Engineer: A phenylalanine on a target helix sits amid several side chains of our nanobody. The target is an anti-sigma regulatory factor from Eubacteriales.

Target sequence: MSGNFDEITINLPKKAEYLSFVRLTVSGLVSKIGFDIDTVEDIKVVVSEICSRIVSSDCDPNQYYDIKFKLYKDGFQAVFKVPHCLAQCLFEGDSGEFAKAIISSLTDEFSITCSDNCIITIGKNLGDSVNG

Starting nanobody: EVQLVESGGGLVKPGGSLRLSCAASGFAVSDVNMAWFRQAPGKEREFVSAISPRGSTKYADSVKGRFTISRDNAKNSLYLQMNSLRAEDTAVYYCAAQVYDEDDLLQTYWGQGTLVTVSS

Folding the sequences together gives this model.
Amino acid sequence: MSGNFDEITINLPKKAEYLSFVRLTVSGLVSKIGFDIDTVEDIKVVVSEICSRIVSSDCDPNQYYDIKFKLYKDGFQAVFKVPHCLAQCLFEGDSGEFAKAIISSLTDEFSITCSDNCIITIGKNLGDSVNG
Amino acid sequence: EVQLVESGGGLVKPGGSLRLSCAASGFAVSDVNMAWFRQAPGKEREFVSAISPRGSTKYADSVKGRFTISRDNAKNSLYLQMNSLRAEDTAVYYCAAQVYDEDDLLQTYWGQGTLVTVSS
């Protein structure tokens, strides 16, 4: 059960030159939650993996993409809303299986749920943390 | 130039052990995600194991408890220790790495493969 959270959305061009900005943003956002530096680095790897694939994909004519960050007292989520065509090709082939294995090894939550669009969610818990 | 060179494959009896090596050049193994894949005769290549820069690991269900991925940063090498081998583990095993290119995009590189045959 998730409690209160802050939500921050960024809209980025699909260009490699902004990937370092994403990594810096993630570092800043998740450090304030209380994750140790190793976990911050893990979250950066995961977000970078997904963003790199979105940027390099030819499957989607959109020029921009959104990342929604949810900052909980005891955890972090990053949410990517993508069209079906991009979701289908994002994790295709052996390199896609490699990426999914890395993401699932470094996160507590990894899901792709589709309806009108597809939602990619990754999440990391701060452990058994509670107030006090 | 990124290169991955696998070695250590061979013929082994069921229940035996084998250690695969992957010598990497053009990047540091500690900086990147690395993985082992395998391709059995007549089948598509499948994921075996992966390791992240910090050493977090993932295994396919079929190999959990039997295979161990590791690396040696000083030798710039990736390893796969394979124990309790079964006939179904017969495959060409490939080393893979995700390395950032000049444009800060991840590219996947593959080695040539090394054959493991598990047979009585």
């Amino acid at each position: 059960m998730s409690g209160n959270f802050d939500e921050i959305t960024i809209n980025l061009p699909k260009k490699a030159e902004y990937l370092s900005f994403v990594r810096l943003t993630v570092s800043g956002l998740v450090s304030k939650i209380g994750f140790d530096i190793d976990t911050v680095e893990d979250i950066k790897v995961v977000v970078s993996e997904i963003c790199s694939r979105i940027v390099s994909s030819d499957c989607d004519p959109n020029q921009y993409y959104d990342i929604k960050f949810k900052l909980y007292k005891d955890g972090f989520q990053a949410v990517f809303k993508v069209p079906h065509c991009l979701a289908q090709c994002l994790f295709e082939g052996d390199s896609g299986e490699f990426a999914k294995a890395i993401i699932s090894s470094l996160t507590d939550e990894f899901s792709i749920t589709c309806s009108d669009n597809c939602i990619i969610t990754i999440g990391k818990n701060l452990g058994d943390s509670v107030n006090g | 130039e990124v290169q991955l060179v696998e070695s250590g494959g061979g013929l082994v009896k069921p229940g035996g052990s084998l250690r695969l090596s992957c010598a990497a050049s053009g990047f540091a193994v500690s900086d990147v995600n690395m993985a082992w894949f395998r391709q059995a005769p007549g089948k598509e290549r499948e994921f075996v194991s992966a390791i992240s820069p910090r050493g977090s690991t993932k295994y396919a269900d079929s190999v959990k408890g039997r295979f161990t991925i590791s690396r040696d940063n000083a030798k710039n090498s990736l390893y796969l220790q394979m124990n309790s081998l079964r006939a179904e583990d017969t495959a060409v095993y490939y080393c893979a790495a995700q390395v950032y290119d000049e444009d800060d995009l991840l590219q996947t590189y593959w080695g040539q493969g090394t054959l493991v045959t598990v047979s009585s």

Analyst: That is target F98, met by binder N33, A35, F37, A96 and Q98. Every structure and binding verdict here comes from computation rather than experiment. Each variant is compared with the template, the best design so far.

Engineer: Binder Q98 in CDR3 touches target F98 and hydrogen-bonds to E49. Does Q98Y sacrifice binding strength?

Analyst: Yes, predicted strength drops sharply, and the template stays. No reliable complex emerges, so I can only infer that the ring is too bulky here.

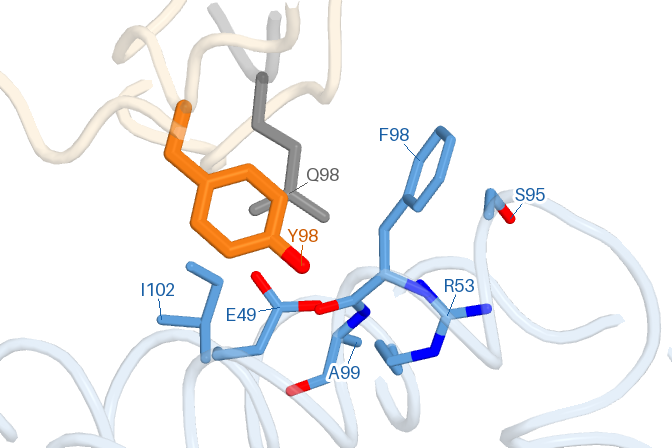
Q98Y near target E49, R53 and F98, with the old side chain gray, the new one orange and target residues blue. Throughout, dashed lines are the polar contacts of just the one model drawn; a bond that most other predictions lack is treated as absent in the text.

Engineer: Binder Y100 in CDR3 grazes target R23 and S48. How does Y100R compare with the template in affinity?

Analyst: It outperforms the template in the predictions and replaces it. The arginine lies against target R23 despite their like charges, so the added packing may outweigh the repulsion.

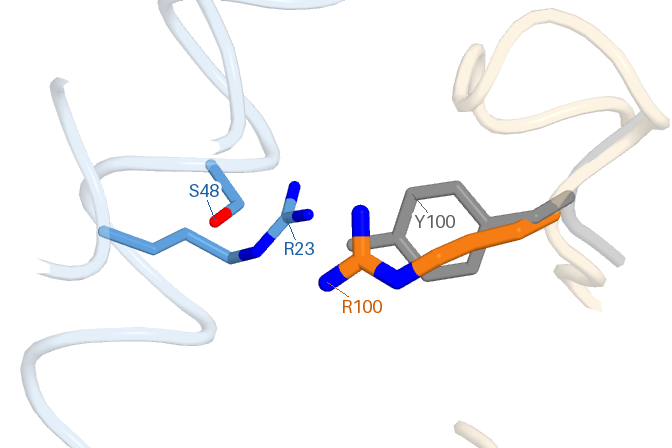
Y100R beside target R23 and S48.

Engineer: Binder R54 in CDR2 contacts target D38 and salt-bridges D42. What's R54H likely to do to binding?

Analyst: Likely nothing, so R54 stays. Histidine rests against target D38 and E41 without the bridge, suggesting that this charge pair is dispensable.

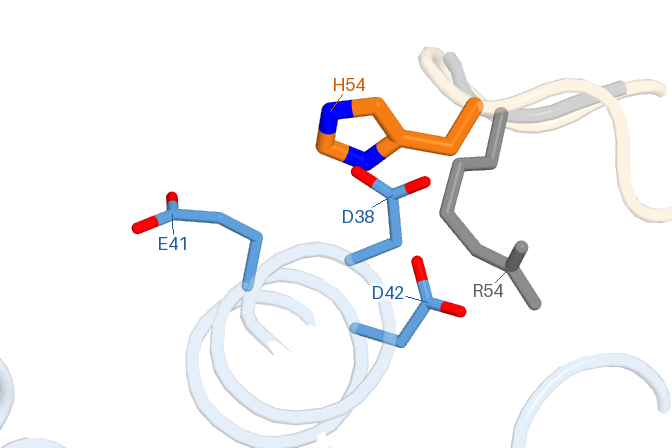
R54H beside target D38, E41 and D42.

Engineer: Binder N33 in CDR1 touches target F98 and I102. In CDR2, binder S56 grazes target S105 and L106, while K58 contacts target A101 and hydrogen-bonds to S104. Binder Q98 still meets target E49 and F98. Rate N33P, S56A, K58E and Q98E together as positive, negative or null for affinity.

Analyst: Positive, most likely, and all four enter the template. P33 keeps its partners, A56 settles against target S105, and E58 retains A101. E98 stays on target F98 and salt-bridges R53, though close to negative E49. Binder R54 also gains a bridge to target D38. The new charge pairs may help, but no single mutation can take credit.

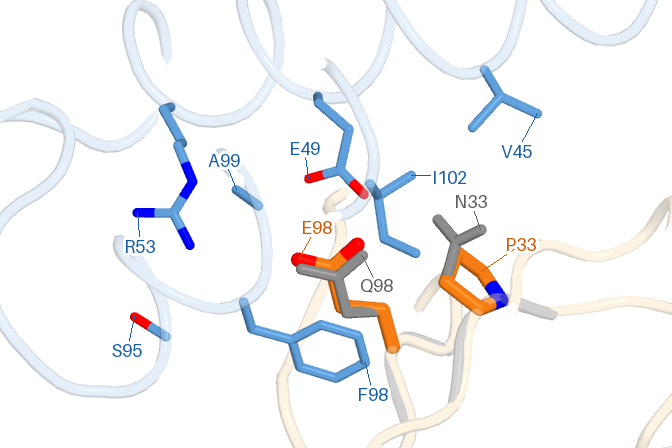
Q98E and N33P near target E49, R53, F98 and I102.

Engineer: Binder T108 in CDR3 lies against target S95 and F98. If we make T108I, do we lose affinity?

Analyst: No, predicted affinity is kept, though the template retains threonine. Isoleucine touches the same residues, so the hydroxyl seems unnecessary.

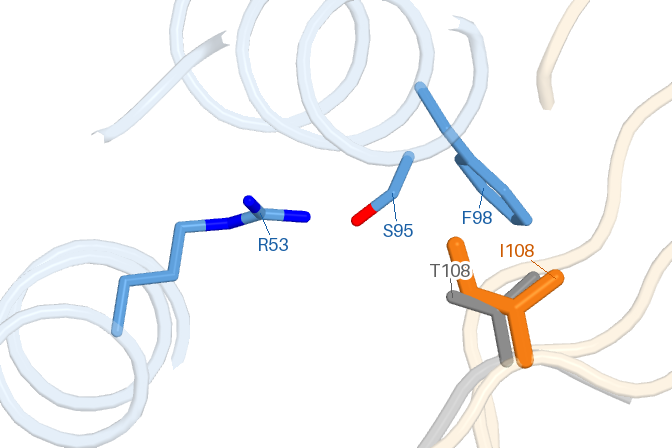
T108I beside target S95 and F98.

Engineer: In CDR2, binder R54 bridges to target D38 and T57 skims target S105. In CDR3, A96 touches target F98, while L106 contacts target E49 and S52, its backbone hydrogen-bonding to the latter. Does combining R54K, T57S, A96P and L106I sacrifice strength?

Analyst: Yes, modelled strength is sacrificed, and none is kept. K54 touches target D38 and E41 without a salt bridge, while the others largely preserve their contacts. Proline or branched isoleucine might strain CDR3, but the cause is unresolved.

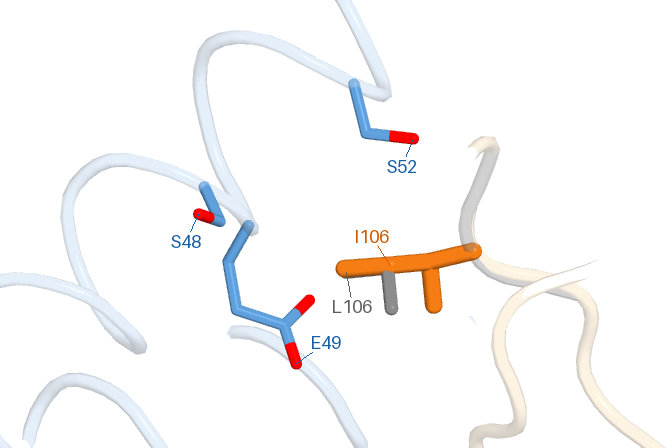
L106I beside target S48, E49 and S52.

Engineer: Binder D104 in CDR3 salt-bridges target R23, as binder R54 does target D38. How does R54K with D104Y compare with the template?

Analyst: It falls far short in predicted affinity and is dropped. K54 touches target D38 and D42 without bridging, Y104 only brushes target L19 and R23, and binder R100 loses its packing against R23. Removing the acid near two arginines plausibly hurts, although D104Y is not isolated.

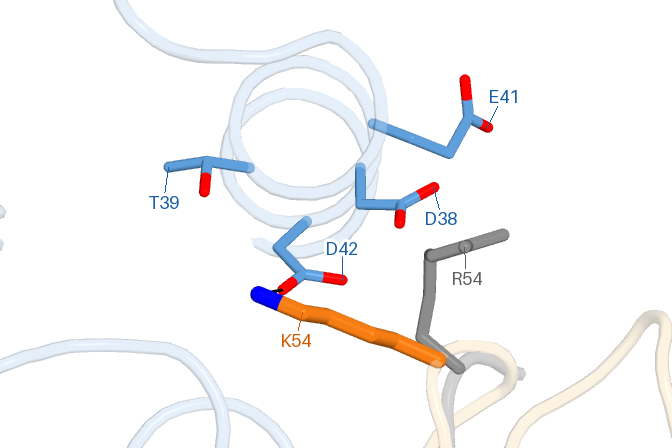
R54K beside target D38, E41 and D42.

Engineer: Binder A56 rests on target S105. What's A56T likely to do?

Analyst: Likely nothing to binding, so alanine stays. Threonine also reaches target L106, and binder R100 gains a hydrogen bond to target S48, but binder R54 loses its D38 bridge. These shifts may cancel.

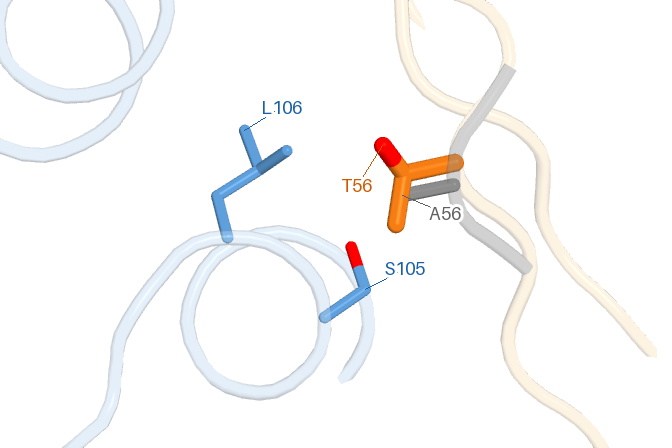
A56T beside target S105 and L106.

Engineer: Binder M34 in CDR1 hardly reaches target F98, and I51 in CDR2 hardly reaches target I102. Rate M34K with I51M for affinity.

Analyst: Positive, most likely, and this becomes the template. Both positions remain marginal contacts, while binder A50 now meets target F98. A subtle repositioning is possible, but their own contacts don't explain the gain.

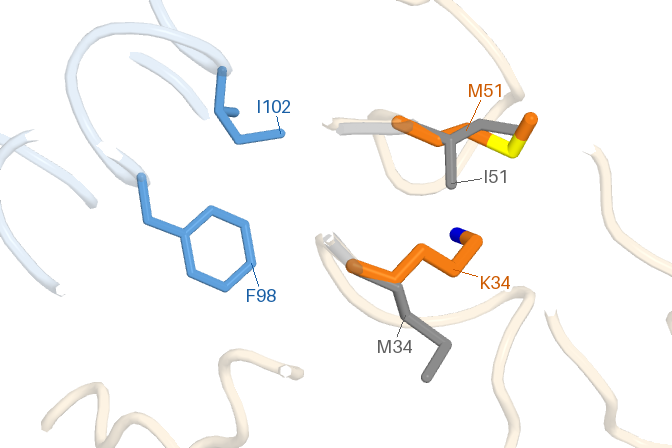
M34K and I51M near target F98 and I102.

Engineer: Binder L105 in CDR3 sits against target A16, V55 and S56. If we make L105N, do we lose affinity?

Analyst: No, computed affinity holds, and leucine stays. Asparagine only skims target A16, and binder L106 loses its backbone bond to target S52. Neighbours may compensate: binder R100 bonds to that serine, and D104 meets target L19.

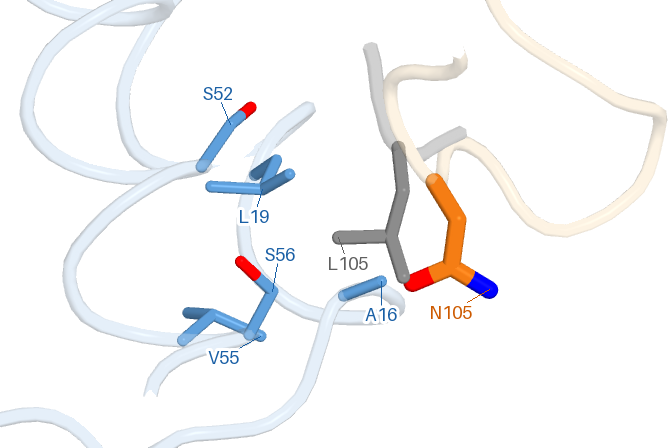
L105N beside target A16, V55 and S56.

Engineer: Binder A35 in CDR1 and T108 both touch target F98, P53 in CDR2 touches target V45, and L105 covers its A16 patch. Does combining A35K, P53M, L105I and T108S sacrifice strength?

Analyst: Yes, the predicted loss is large, so the template stands. The binder has no dependable placement. A long, charged lysine may crowd target F98, but any of these mutations could contribute.

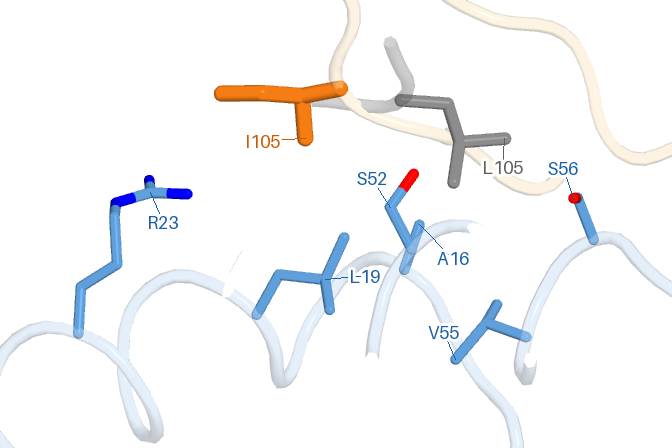
L105I beside target A16, V55 and S56.

Engineer: Binder S52 in CDR2 contacts target L106, and D103 in CDR3 grazes target A16. How does S52N with D103G compare in affinity?

Analyst: It is predicted to fall far short of the template and is discarded. Both keep their contacts, but binder A50, P53 and A56 lose their packing on the target. Asparagine may displace CDR2, or glycine may loosen CDR3.

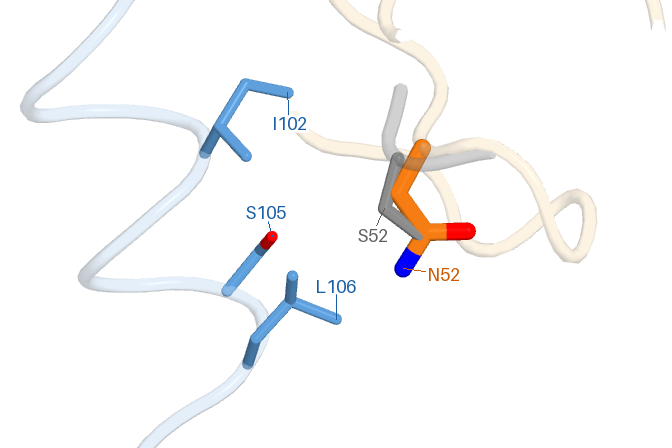
S52N beside target I102, S105 and L106.

Engineer: Binder K34 skims target F98, A35 presses against it, A56 meets target S105, and L105 meets target A16, V55 and S56. What are K34M, A35M, A56L and L105H together likely to do to binding?

Analyst: Likely diminish it greatly, so none carries forward. No trustworthy complex forms. Again a larger residue replaces binder A35, which suggests crowding at target F98 without proving it.

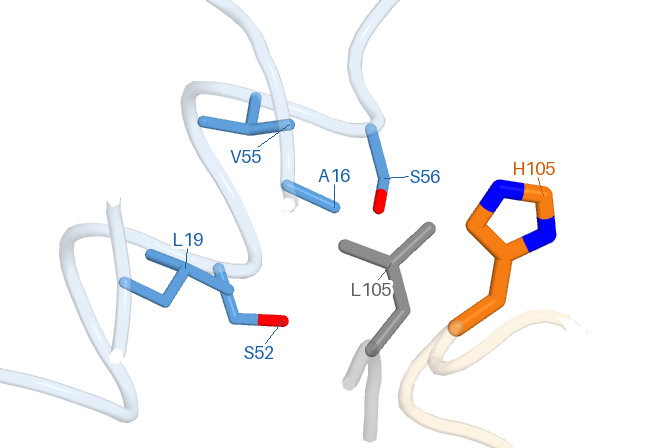
L105H beside target A16, V55 and S56.

Engineer: Binder R100 lies along target R23 and hydrogen-bonds to S48. Rate R100L for affinity.

Analyst: Negative, most likely, so arginine stays. Leucine removes the like-charge pairing but makes no stable target contact. Arginine's reach and polar tip seem to suit this spot better than leucine or tyrosine.

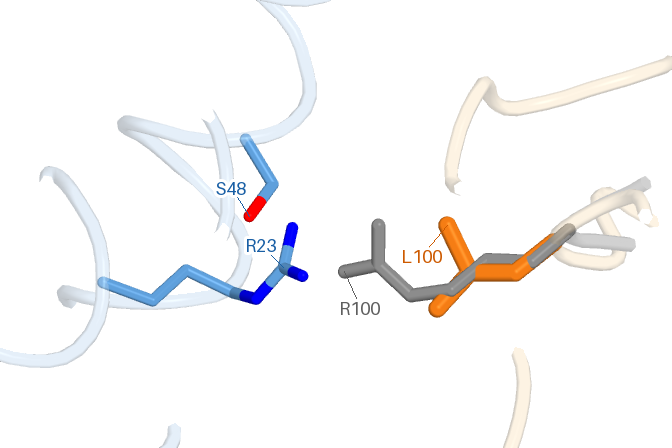
R100L beside target R23 and S48.

Engineer: Binder A50 and A96 touch target F98, P53 touches target V45, and R100 meets target R23 and S48. If we make A50V, P53Y, A96E and R100E, do we lose affinity?

Analyst: Yes, predicted affinity falls steeply, and the template is unchanged. V50 adds target A101 and I102, and Y53 hydrogen-bonds to target D42. However, E96 puts a charge against target F98, E100 scarcely reaches R23, and binder R54 loses its bonds to target D38. Burying that charge and losing these contacts may outweigh the additions.

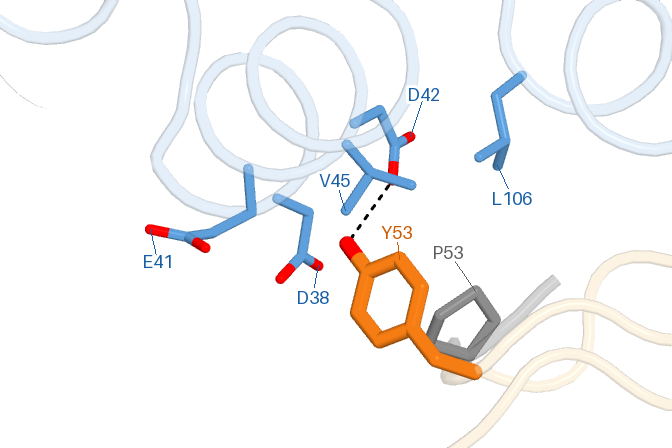
P53Y beside target E41, D42 and V45.

Engineer: Which design is best overall?

Analyst: The one carrying N33P, M34K, I51M, S56A, K58E, Q98E and Y100R. It is predicted to bind far better than the start, with a confidently modelled interface.

Final sequence: EVQLVESGGGLVKPGGSLRLSCAASGFAVSDVPKAWFRQAPGKEREFVSAMSPRGATEYADSVKGRFTISRDNAKNSLYLQMNSLRAEDTAVYYCAAEVRDEDDLLQTYWGQGTLVTVSS

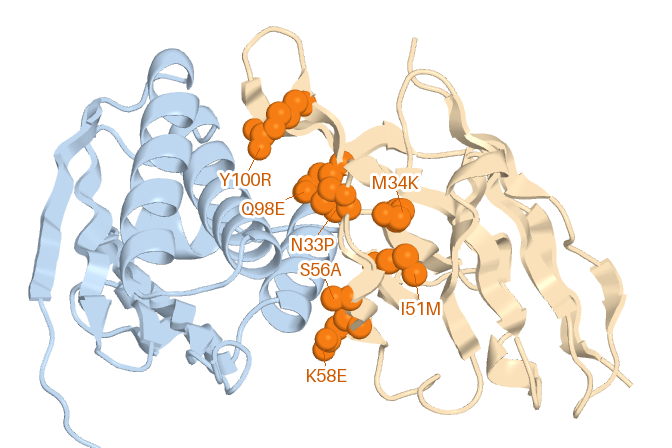
The final complex, with the target pale blue, the binder pale orange and side chains that differ from the start as orange spheres.

Engineer: What does this target want from a binder?

Analyst: The predictions favor compact, nonpolar residues around target F98, namely binder P33, A35, A50 and A96, alongside aromatic F37. Framework R45 and W110 meet target D94, and F47 covers target A101. In CDR3, they favor arginine at 100 and an acid at 104 beside target R23, with binder L106 against target E49 and S52. Binder positions 54, 56, 105 and 108 each tolerate the single substitution tried.

They argue against tyrosine at binder 98 and leucine at 100. Less certainly, because these mutations come in groups, they suggest avoiding bulk at binder 35 or 52, proline or charge at 96, and loss of the acid at 104.